The target is ribonuclease H from Paracoccaceae, or possibly one domain of it. Enzymes of this family cut the RNA strand of RNA–DNA hybrids. The site combines a proline-rich loop near the N-terminus, neighbouring strands and a helix.

Target sequence: MNKAMTAALPPVPTCIVIYTGSSCQTQSEVGGHAAILCRYIDGELAKRMDRTGGDAQTTNNRMDMVAVIEGLKQIKLDEALPIFIVCGAQIIVRGMTEWLPGWIAKGWCNGKGEKIGNVDLWQEIIELCNGLNVTFLHASGHSGGPLQEEAHRLAVKARGQRKTRNVKFIKGEPA

The binder is a 113-residue nanobody, numbered sequentially along its chain and not by an antibody scheme.

Starting sequence: EVQLVESGGGVVQPGGSLRLSCVASRIISYNSVMAWYRQTPGNQRDWLATIFNGGNNEYADSVKGRFTVSRDNAKNTVYLQMNSLRPEDTALYYCRDVNSDYWGQGTLVTVSS

Modelled complex:
């Protein structure tokens, strides 16, 4: 493995980082999502796994959340390492770190009493995070580094597969 | 684009203290994670501490108990308080915005008698 090609350092030396990407064509509503899972030990990348999938009719927000979900599904039950999820969509980070308690208290309604969208996916993310040490990071614009950009590219490629869910792993690593 | 400027470095005796500052050129990103590193010639940057927006900071074993990080979001500033300094703490100290992977230019700390 050529570690020099994965330039960005993890948030702490030993952890799991999940880089998420999404894409959705406005007119066709065809979408794609990707999660790149990286396990770091003492600052060094020890293992990488990629997950991708497509959806024939969806939205950007849903694909962002599905990328998170598909990444989290690969984490073993009771994983002890801290997990960092890198999202391009600030709404996911703010939802998980700021808005969630209020939404739950109000029956999944915003401050105006309107039902929020994608409750099904929010609930799934909450369930998957249960028992894990998860931190959500926002990587704005194109400054997320090579792996965040690669997650986006994988999501773009996956949207052309319609409702085909692809499972990939890095050579030599278990699925 | 975020620019990070470290300051507060200098020469100090063993056992002394220094407080480093890192000022960001604009508001630190929502839910930002900041970190401190140091580097000696010929070596890679060593992680020292990570500052979370909830106050559950993490430290390298080599500095735990001696170094403390803090942040002042109103001033777009993070701090590294270094106590009980040793000659092996001599290094160029960097701050990093982990979310965007921006680094400062560094501030030099020299610990010598």
């Amino acid at each position: 493995m050529n570690k020099a090609m994965t330039a960005a350092l993890p948030p702490v030396p030993t952890c799991i980082v999940i880089y998420t990407g999404s894409s959705c064509q406005t007119q066709s509503e065809v979408g794609g999502h990707a999660a790149i899972l990286c396990r770091y030990i003492d600052g060094e990348l020890a293992k990488r796994m990629d997950r991708t999938g497509g959806d024939a009719q969806t939205t950007n927000n849903r694909m962002d959340m599905v990328a998170v979900i598909e990444g989290l599904k690969q984490i073993k039950l009771d994983e002890a390492l801290p997990i960092f999820i890198v999202c391009g969509a600030q709404i996911i980070v703010r939802g998980m770190t700021e808005w969630l308690p209020g939404w739950i208290a109000k029956g999944w309604c915003n401050g105006k009493g309107e039902k929020i969208g994608n409750v099904d996916l929010w609930q799934e993310i909450i369930e998957l995070c249960n028992g894990l040490n998860v931190t959500f990071l926002h990587a704005s614009g194109h400054s997320g580094g090579p792996l965040q950009e690669e997650a986006h590219r994988l999501a773009v490629k996956a949207r052309g597969q319609r409702k085909t869910r692809n499972v990939k792993f890095i050579k030599g690593e278990p699925a | 684009e975020v620019q990070l400027v470290e300051s507060g470095g200098g020469v100090v005796q063993p056992g002394g203290s220094l407080r480093l500052s890192c000022v960001a050129s604009r508001i630190i990103s929502y839910n930002s994670v900041m970190a401190w590193y140091r580097q000696t010639p010929g070596n890679q940057r060593d992680w020292l501490a990570t500052i979370f927006n909830g106050g559950n900071n993490e430290y390298a074993d080599s500095v735990k108990g001696r170094f403390t990080v803090s942040r002042d979001n109103a001033k777009n500033t993070v701090y590294l308080q270094m106590n009980s300094l040793r000659p092996e703490d001599t290094a160029l100290y960097y701050c990093r915005d982990v979310n965007s992977d921006y680094w400062g230019q560094g501030t030099l700390v020299t610990v010598s008698s």

All structures and binding outcomes here are computed estimates, and none has been measured. Each design is made from, and compared with, the best one so far, called the parent. Mutations are always in the binder.

## Design 1: N31F

N31, in CDR1, lies against the target's V93 and hydrogen-bonds to the backbone of its F136. How is predicted binding affected by N31F?

Result: Negatively, by a large margin, so the starting design remains the parent. The variant cannot be placed reliably on the target. Phenylalanine cannot make asparagine's side-chain hydrogen bond, and its ring may not fit these surroundings.

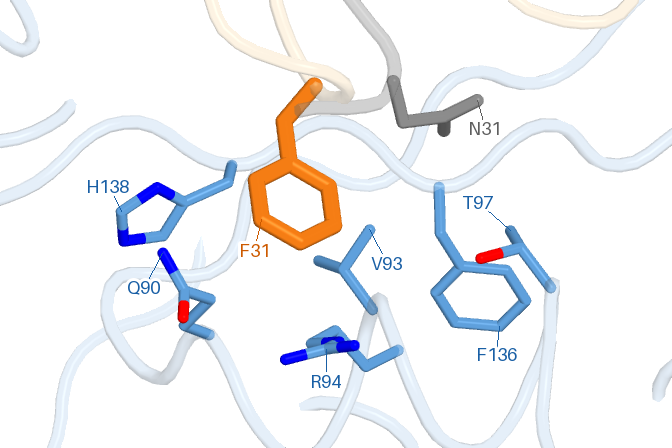
N31F near the target's V93, R94 and F136, with the old side chain gray, the new one orange and target residues blue. Each close-up shows one of several predicted models, with close polar atoms joined by dashes; only those that persist from model to model count as bonds in the text.

## Design 2: Y30H, T50F, S100Q

Y30 in CDR1 rests on the target's V93 and R94 and hydrogen-bonds to T97 and E98. T50 in CDR2 bonds to the target's P11 backbone and touches V12, while S100 in CDR3 grazes the target's S143. Is the Y30H, T50F, S100Q variant predicted to bind more strongly than the parent?

Result: No, much more weakly, and it is dropped. No dependable binding position emerges. Replacing T50's small hydroxyl-bearing side chain with a ring could crowd the target's loop, but any of the mutations may be responsible.

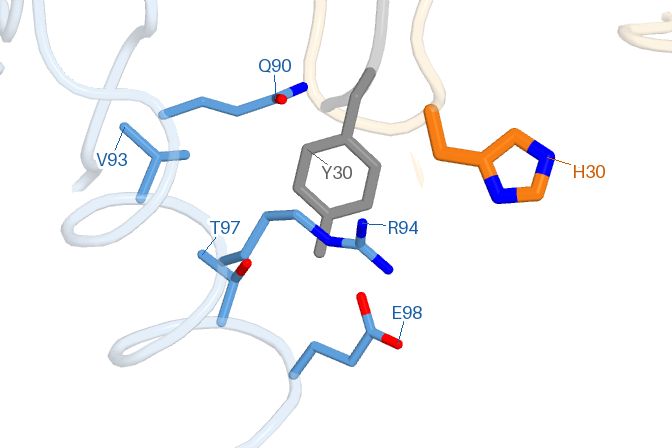
Y30H, laid onto the parent's pose, near the target's V93, R94, T97 and E98.

## Design 3: N31F, G54N

N31 contacts the target's V93 and F136 backbone, while G54 in CDR2 has no consistent partner. After N31F and G54N, how well is this binder predicted to bind?

Result: Probably less well than before, so the parent stays. F31 lies against the target's V93 and R94, but the bond to F136 is gone, as is the one from the binder's Y30 to the target's T97. N54 finds no lasting contact. The ring's packing may not repay the lost polar interactions.

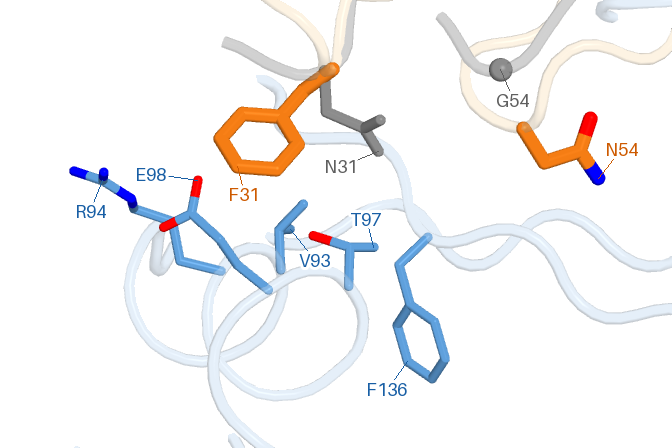
N31F and G54N, with the target's V93, R94, T97, E98 and F136.

## Design 4: N31F, F52A

N31 still meets the target's V93 and F136, and F52 in CDR2 sits against the target's F84. How is predicted binding affected by N31F with F52A?

Result: Positively, and this becomes the parent. F31 rests on the target's V93 and R94, A52 only brushes T135, and the nanobody shifts position. Its N56 and E58 now hydrogen-bond to the target's N133, and E58 also reaches P82, while its Y30 lets go of the target's R94 and T97.

Since N31F alone fares badly, F52A makes the difference in this background. Removing one ring probably lets the binder settle where the other fits. F52A is not tested alone.

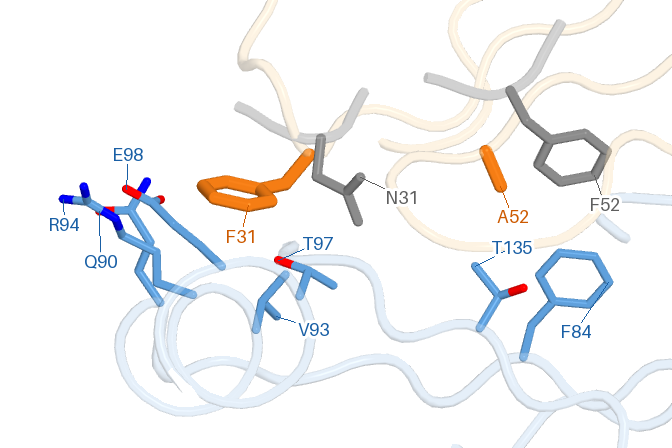
N31F and F52A, with the target's F84, V93, R94 and T135.

## Design 5: F31Y, A52L, V98G

F31 lies on the target's V93 and R94, A52 skims its T135, and V98 in CDR3 covers its P11. Is the F31Y, A52L, V98G variant a stronger predicted binder than the parent?

Result: No, far weaker, and it is discarded. Y31 adds contacts with the target's T97, E98 and H138, and L52 reaches F84, but G98 leaves P11 and only grazes L9. The binder's E58 loses the target's P82 and N133, and its R96 loses a bond to the P10 backbone. Renewed bulk at 52 or the missing valine may unsettle the fit, though neither is isolated.

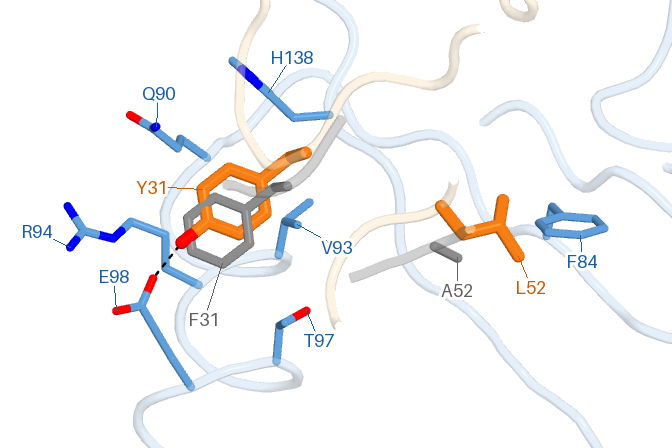
F31Y and A52L, with the target's F84, V93, R94, E98 and H138.

## Design 6: S29I, N56I

S29 in CDR1 has no regular contact, and N56 in CDR2 hydrogen-bonds to the target's N133. After S29I and N56I, what binding is expected?

Result: Probably much poorer than before, so the parent is kept. I29 stays clear of the target, and I56 merely brushes its N133 and T135. The binder's Y30, F31 and V33 gain contacts, but its E58 again loses the target's P82 and N133, and its R96 loses P10. As in design 5, gains around CDR1 seem not to offset these losses. Which mutation causes them is unclear.

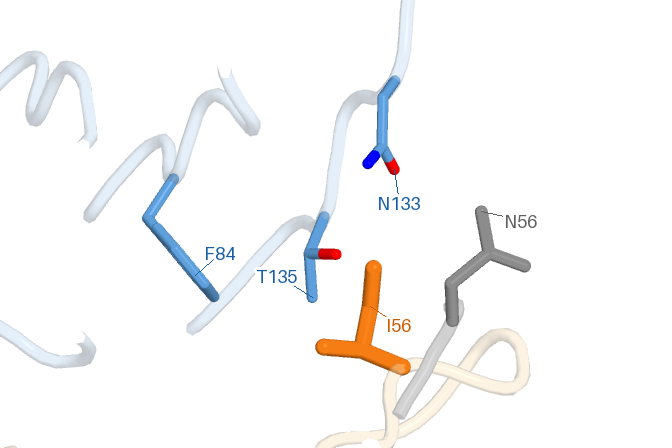
N56I beside the target's F84, N133 and T135.

## Design 7: V33E, T50W, N99Y

V33 in CDR1 touches the target's L137, T50 holds its P11 and V12, and N99 in CDR3 bonds to its H138 backbone. How do V33E, T50W and N99Y affect predicted binding?

Result: Very negatively, and none is kept. The model finds no trustworthy arrangement for the complex. A charge beside a leucine, or large rings in place of compact hydrogen-bonding residues, could each explain this.

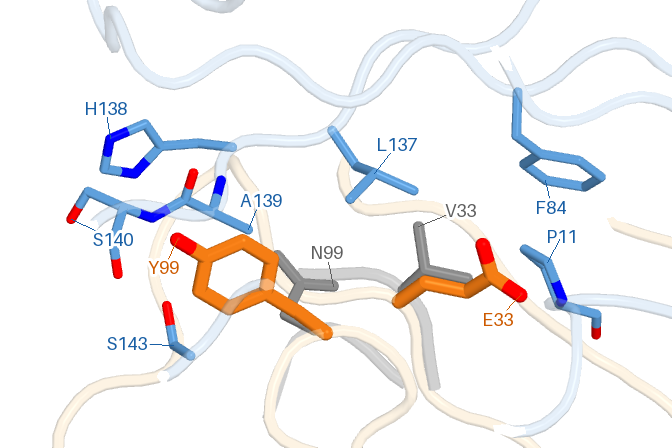
N99Y and V33E, laid onto the parent's pose, near the target's L137 and H138.

## Design 8: Y30R

In the current parent, Y30 has no stable contact with the target. Is the Y30R variant predicted to be a stronger binder?

Result: No, about equivalent, so Y30 stays. R30 forms a salt bridge with the target's E98 but also sits near its positively charged R94. Attraction and repulsion may offset each other, or an exposed salt bridge may simply be worth little.

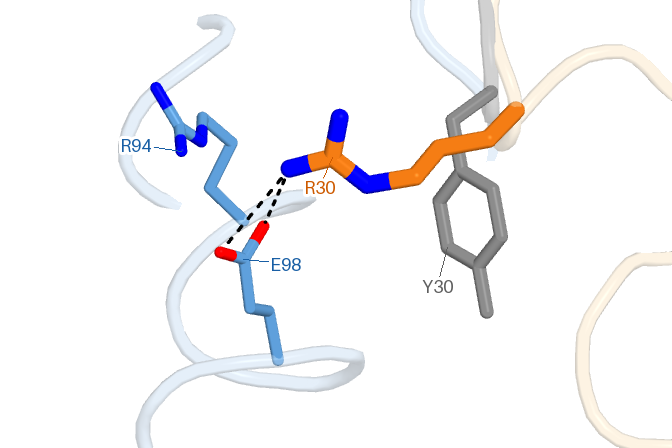
Y30R with the target's R94 and E98.

## Design 9: E58Y

E58 in CDR2 lies against the target's V12 and P82 and hydrogen-bonds to its N133. After E58Y, how well is this binder expected to bind?

Result: Probably better than before, making it the new parent. Y58 keeps those interactions and adds packing against the target's F84. Tyrosine likely suits this spot because its ring covers a nonpolar patch while its hydroxyl can still serve the asparagine, without placing a charge there.

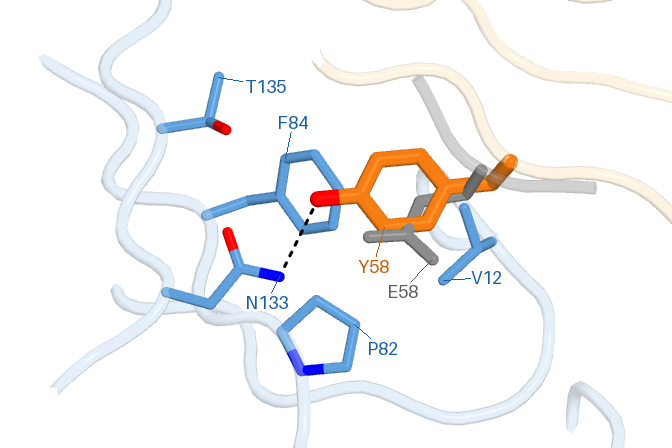
E58Y among the target's V12, P82, F84 and N133.

## Design 10: Y58A

Y58 spans the target's V12, P82 and F84 and bonds to its N133. How is predicted binding affected by Y58A?

Result: Negatively, and severely, so tyrosine is retained. A58 makes only glancing contact with the target's V12, and the binder's N56 also loses its bond to the target's N133. With glutamate, tyrosine and alanine compared, this position appears to need enough reach to cover the patch and meet N133.

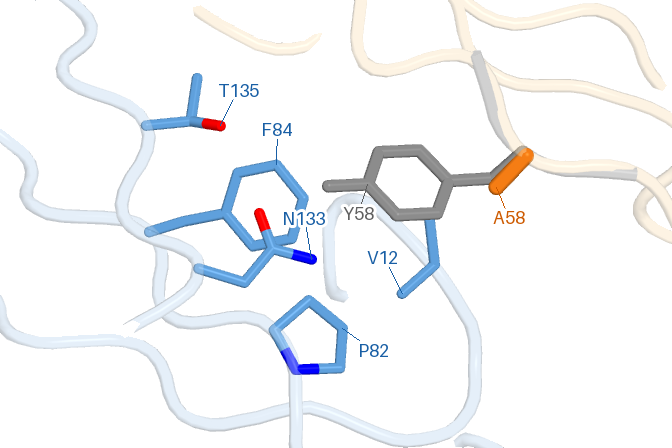
Y58A with the target's V12, P82, F84 and N133.

## Design 11: S32N, G54N, N56I

Neither S32 in CDR1 nor G54 consistently touches the target, while N56 bonds to its N133. Is the S32N, G54N, N56I variant a stronger predicted binder than the parent?

Result: Yes, stronger, and all three mutations are carried forward. N54 hydrogen-bonds to the target's T135, I56 just grazes N133, and N32 has no lasting contact. The new bond may help, with Y58 perhaps making N56's bond dispensable, but no single mutation can be credited. G54N and N56I each appear in an earlier, poorer design, so their context seems to matter.

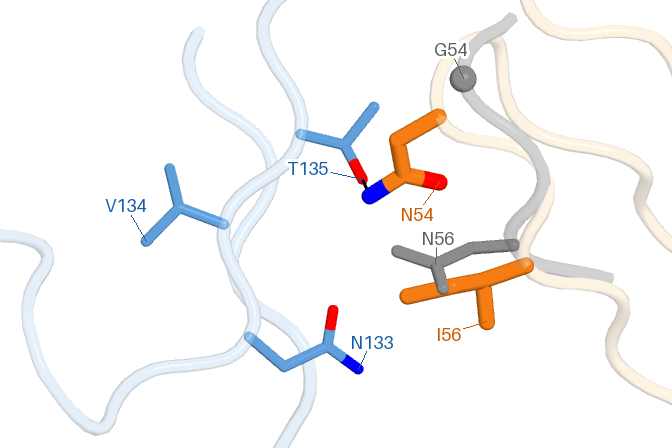
G54N and N56I beside the target's N133, V134 and T135.

## Design 12: T50W, S100G

T50 bonds to the target's P11 backbone and touches its V12, and S100 sits at the fringe of its S143. After T50W and S100G, how good is predicted binding?

Result: Probably far worse than before, and the parent stands. No convincing complex is modelled. This happens in every design with a ring at 50, suggesting a tight space that suits threonine, although other mutations always accompany the change.

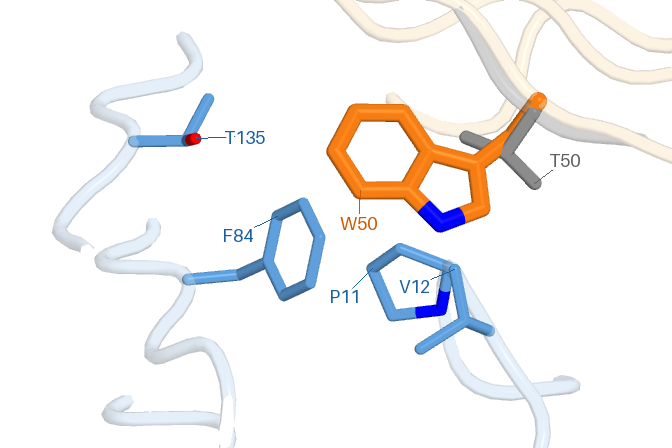
T50W, laid onto the parent's pose, near the target's P11, V12 and F84.

## Design 13: Y30R, S100T

Y30 has no persistent partner, and S100 lightly touches the target's S143. How is predicted binding affected by Y30R with S100T?

Result: It isn't, really, and neither is adopted. T100 grazes the target's S143 just as serine does. R30 again pairs with the target's E98, this time with no close approach to R94 evident. Repulsion therefore seems insufficient to explain design 8; more likely the salt bridge adds little at this edge.

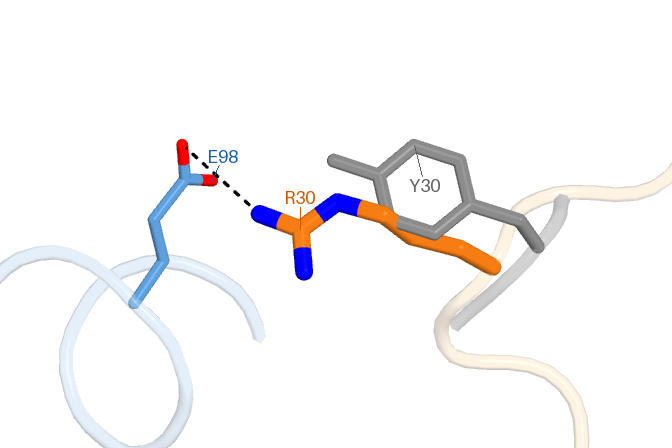
Y30R beside the target's E98.

## Design 14: R96Y

R96 in CDR3 lies along the target's L9 and hydrogen-bonds to the backbone of L9 and P10. Is the R96Y variant expected to bind more strongly than the parent?

Result: No, more weakly, so arginine stays. Y96 preserves the packing and bond with the target's L9 but loses P10. Arginine's flexible chain and branched tip can probably reach neighbouring backbone carbonyls in a way that a tyrosine hydroxyl cannot.

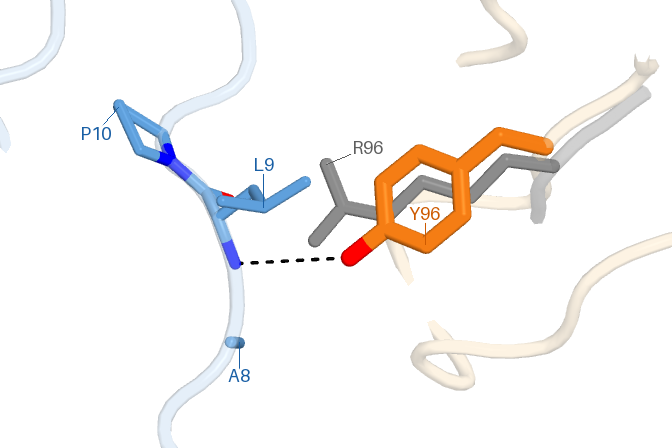
R96Y with the target's A8, L9 and P10.

## Design 15: V33F, N99G, D101Q

V33 and N99 both contact the target's L137, and N99 also bonds to its H138 backbone. D101 in CDR3 has no regular partner. After V33F, N99G and D101Q, how well is this binder predicted to bind?

Result: Probably much less well than before, and the parent is unchanged. The binder's placement becomes uncertain. A ring at 33 may crowd the target's L137, and glycine removes N99's side chain, but the effects cannot be separated.

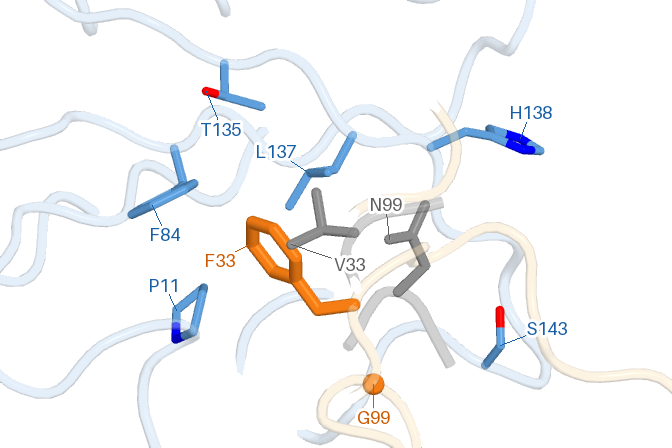
V33F and N99G near the target's L137 and H138.

## The best design

Design 11 is the best overall, carrying N31F, S32N, F52A, G54N, N56I and E58Y. Its predicted binding is far better than the starting design's, and its interface is modelled with confidence.

Final sequence: EVQLVESGGGVVQPGGSLRLSCVASRIISYFNVMAWYRQTPGNQRDWLATIANNGINYYADSVKGRFTVSRDNAKNTVYLQMNSLRPEDTALYYCRDVNSDYWGQGTLVTVSS

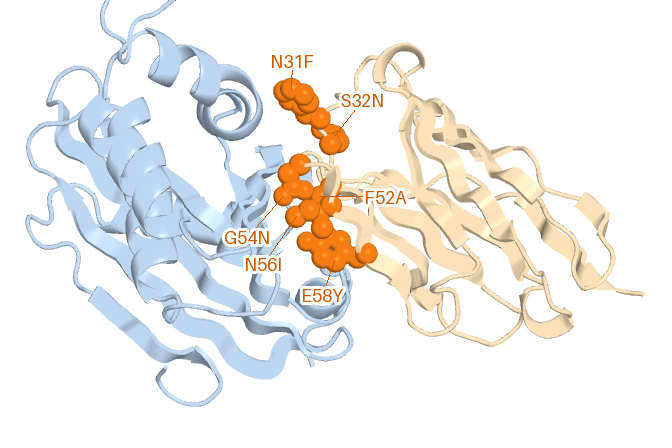
The final complex, with the target pale blue, the binder pale orange and side chains that differ from the start as orange spheres.

## What does this target want from a binder?

The predictions favor nonpolar cover for the target's N-terminal loop, plus hydrogen bonds to its backbone. The binder's framework residues Y37 and W103 cover the target's L9, W47 covers V12 and P13, and V98 covers P11. Arginine at binder position 96 and a small threonine at 50 supply the backbone bonds.

Along the strands, the clearest predicted preference is tyrosine at binder position 58, spanning the target's V12, P82 and F84 and bonding to N133. The binder's N54, N53 and N99 bond to the target's T135, F136 backbone and H138 backbone respectively, while a compact V33 meets L137. At the helix, the binder's F31 ends up against the target's R94, T97 and E98, and is favored only when paired with a small residue at 52.

The predictions discourage shrinking 58 or replacing arginine at 96 with tyrosine. Less certainly, since these changes come in combinations, they argue against rings at 50, charge or bulk at 33, and removing the side chains of V98 or N99. A salt bridge from position 30 brings no clear predicted gain.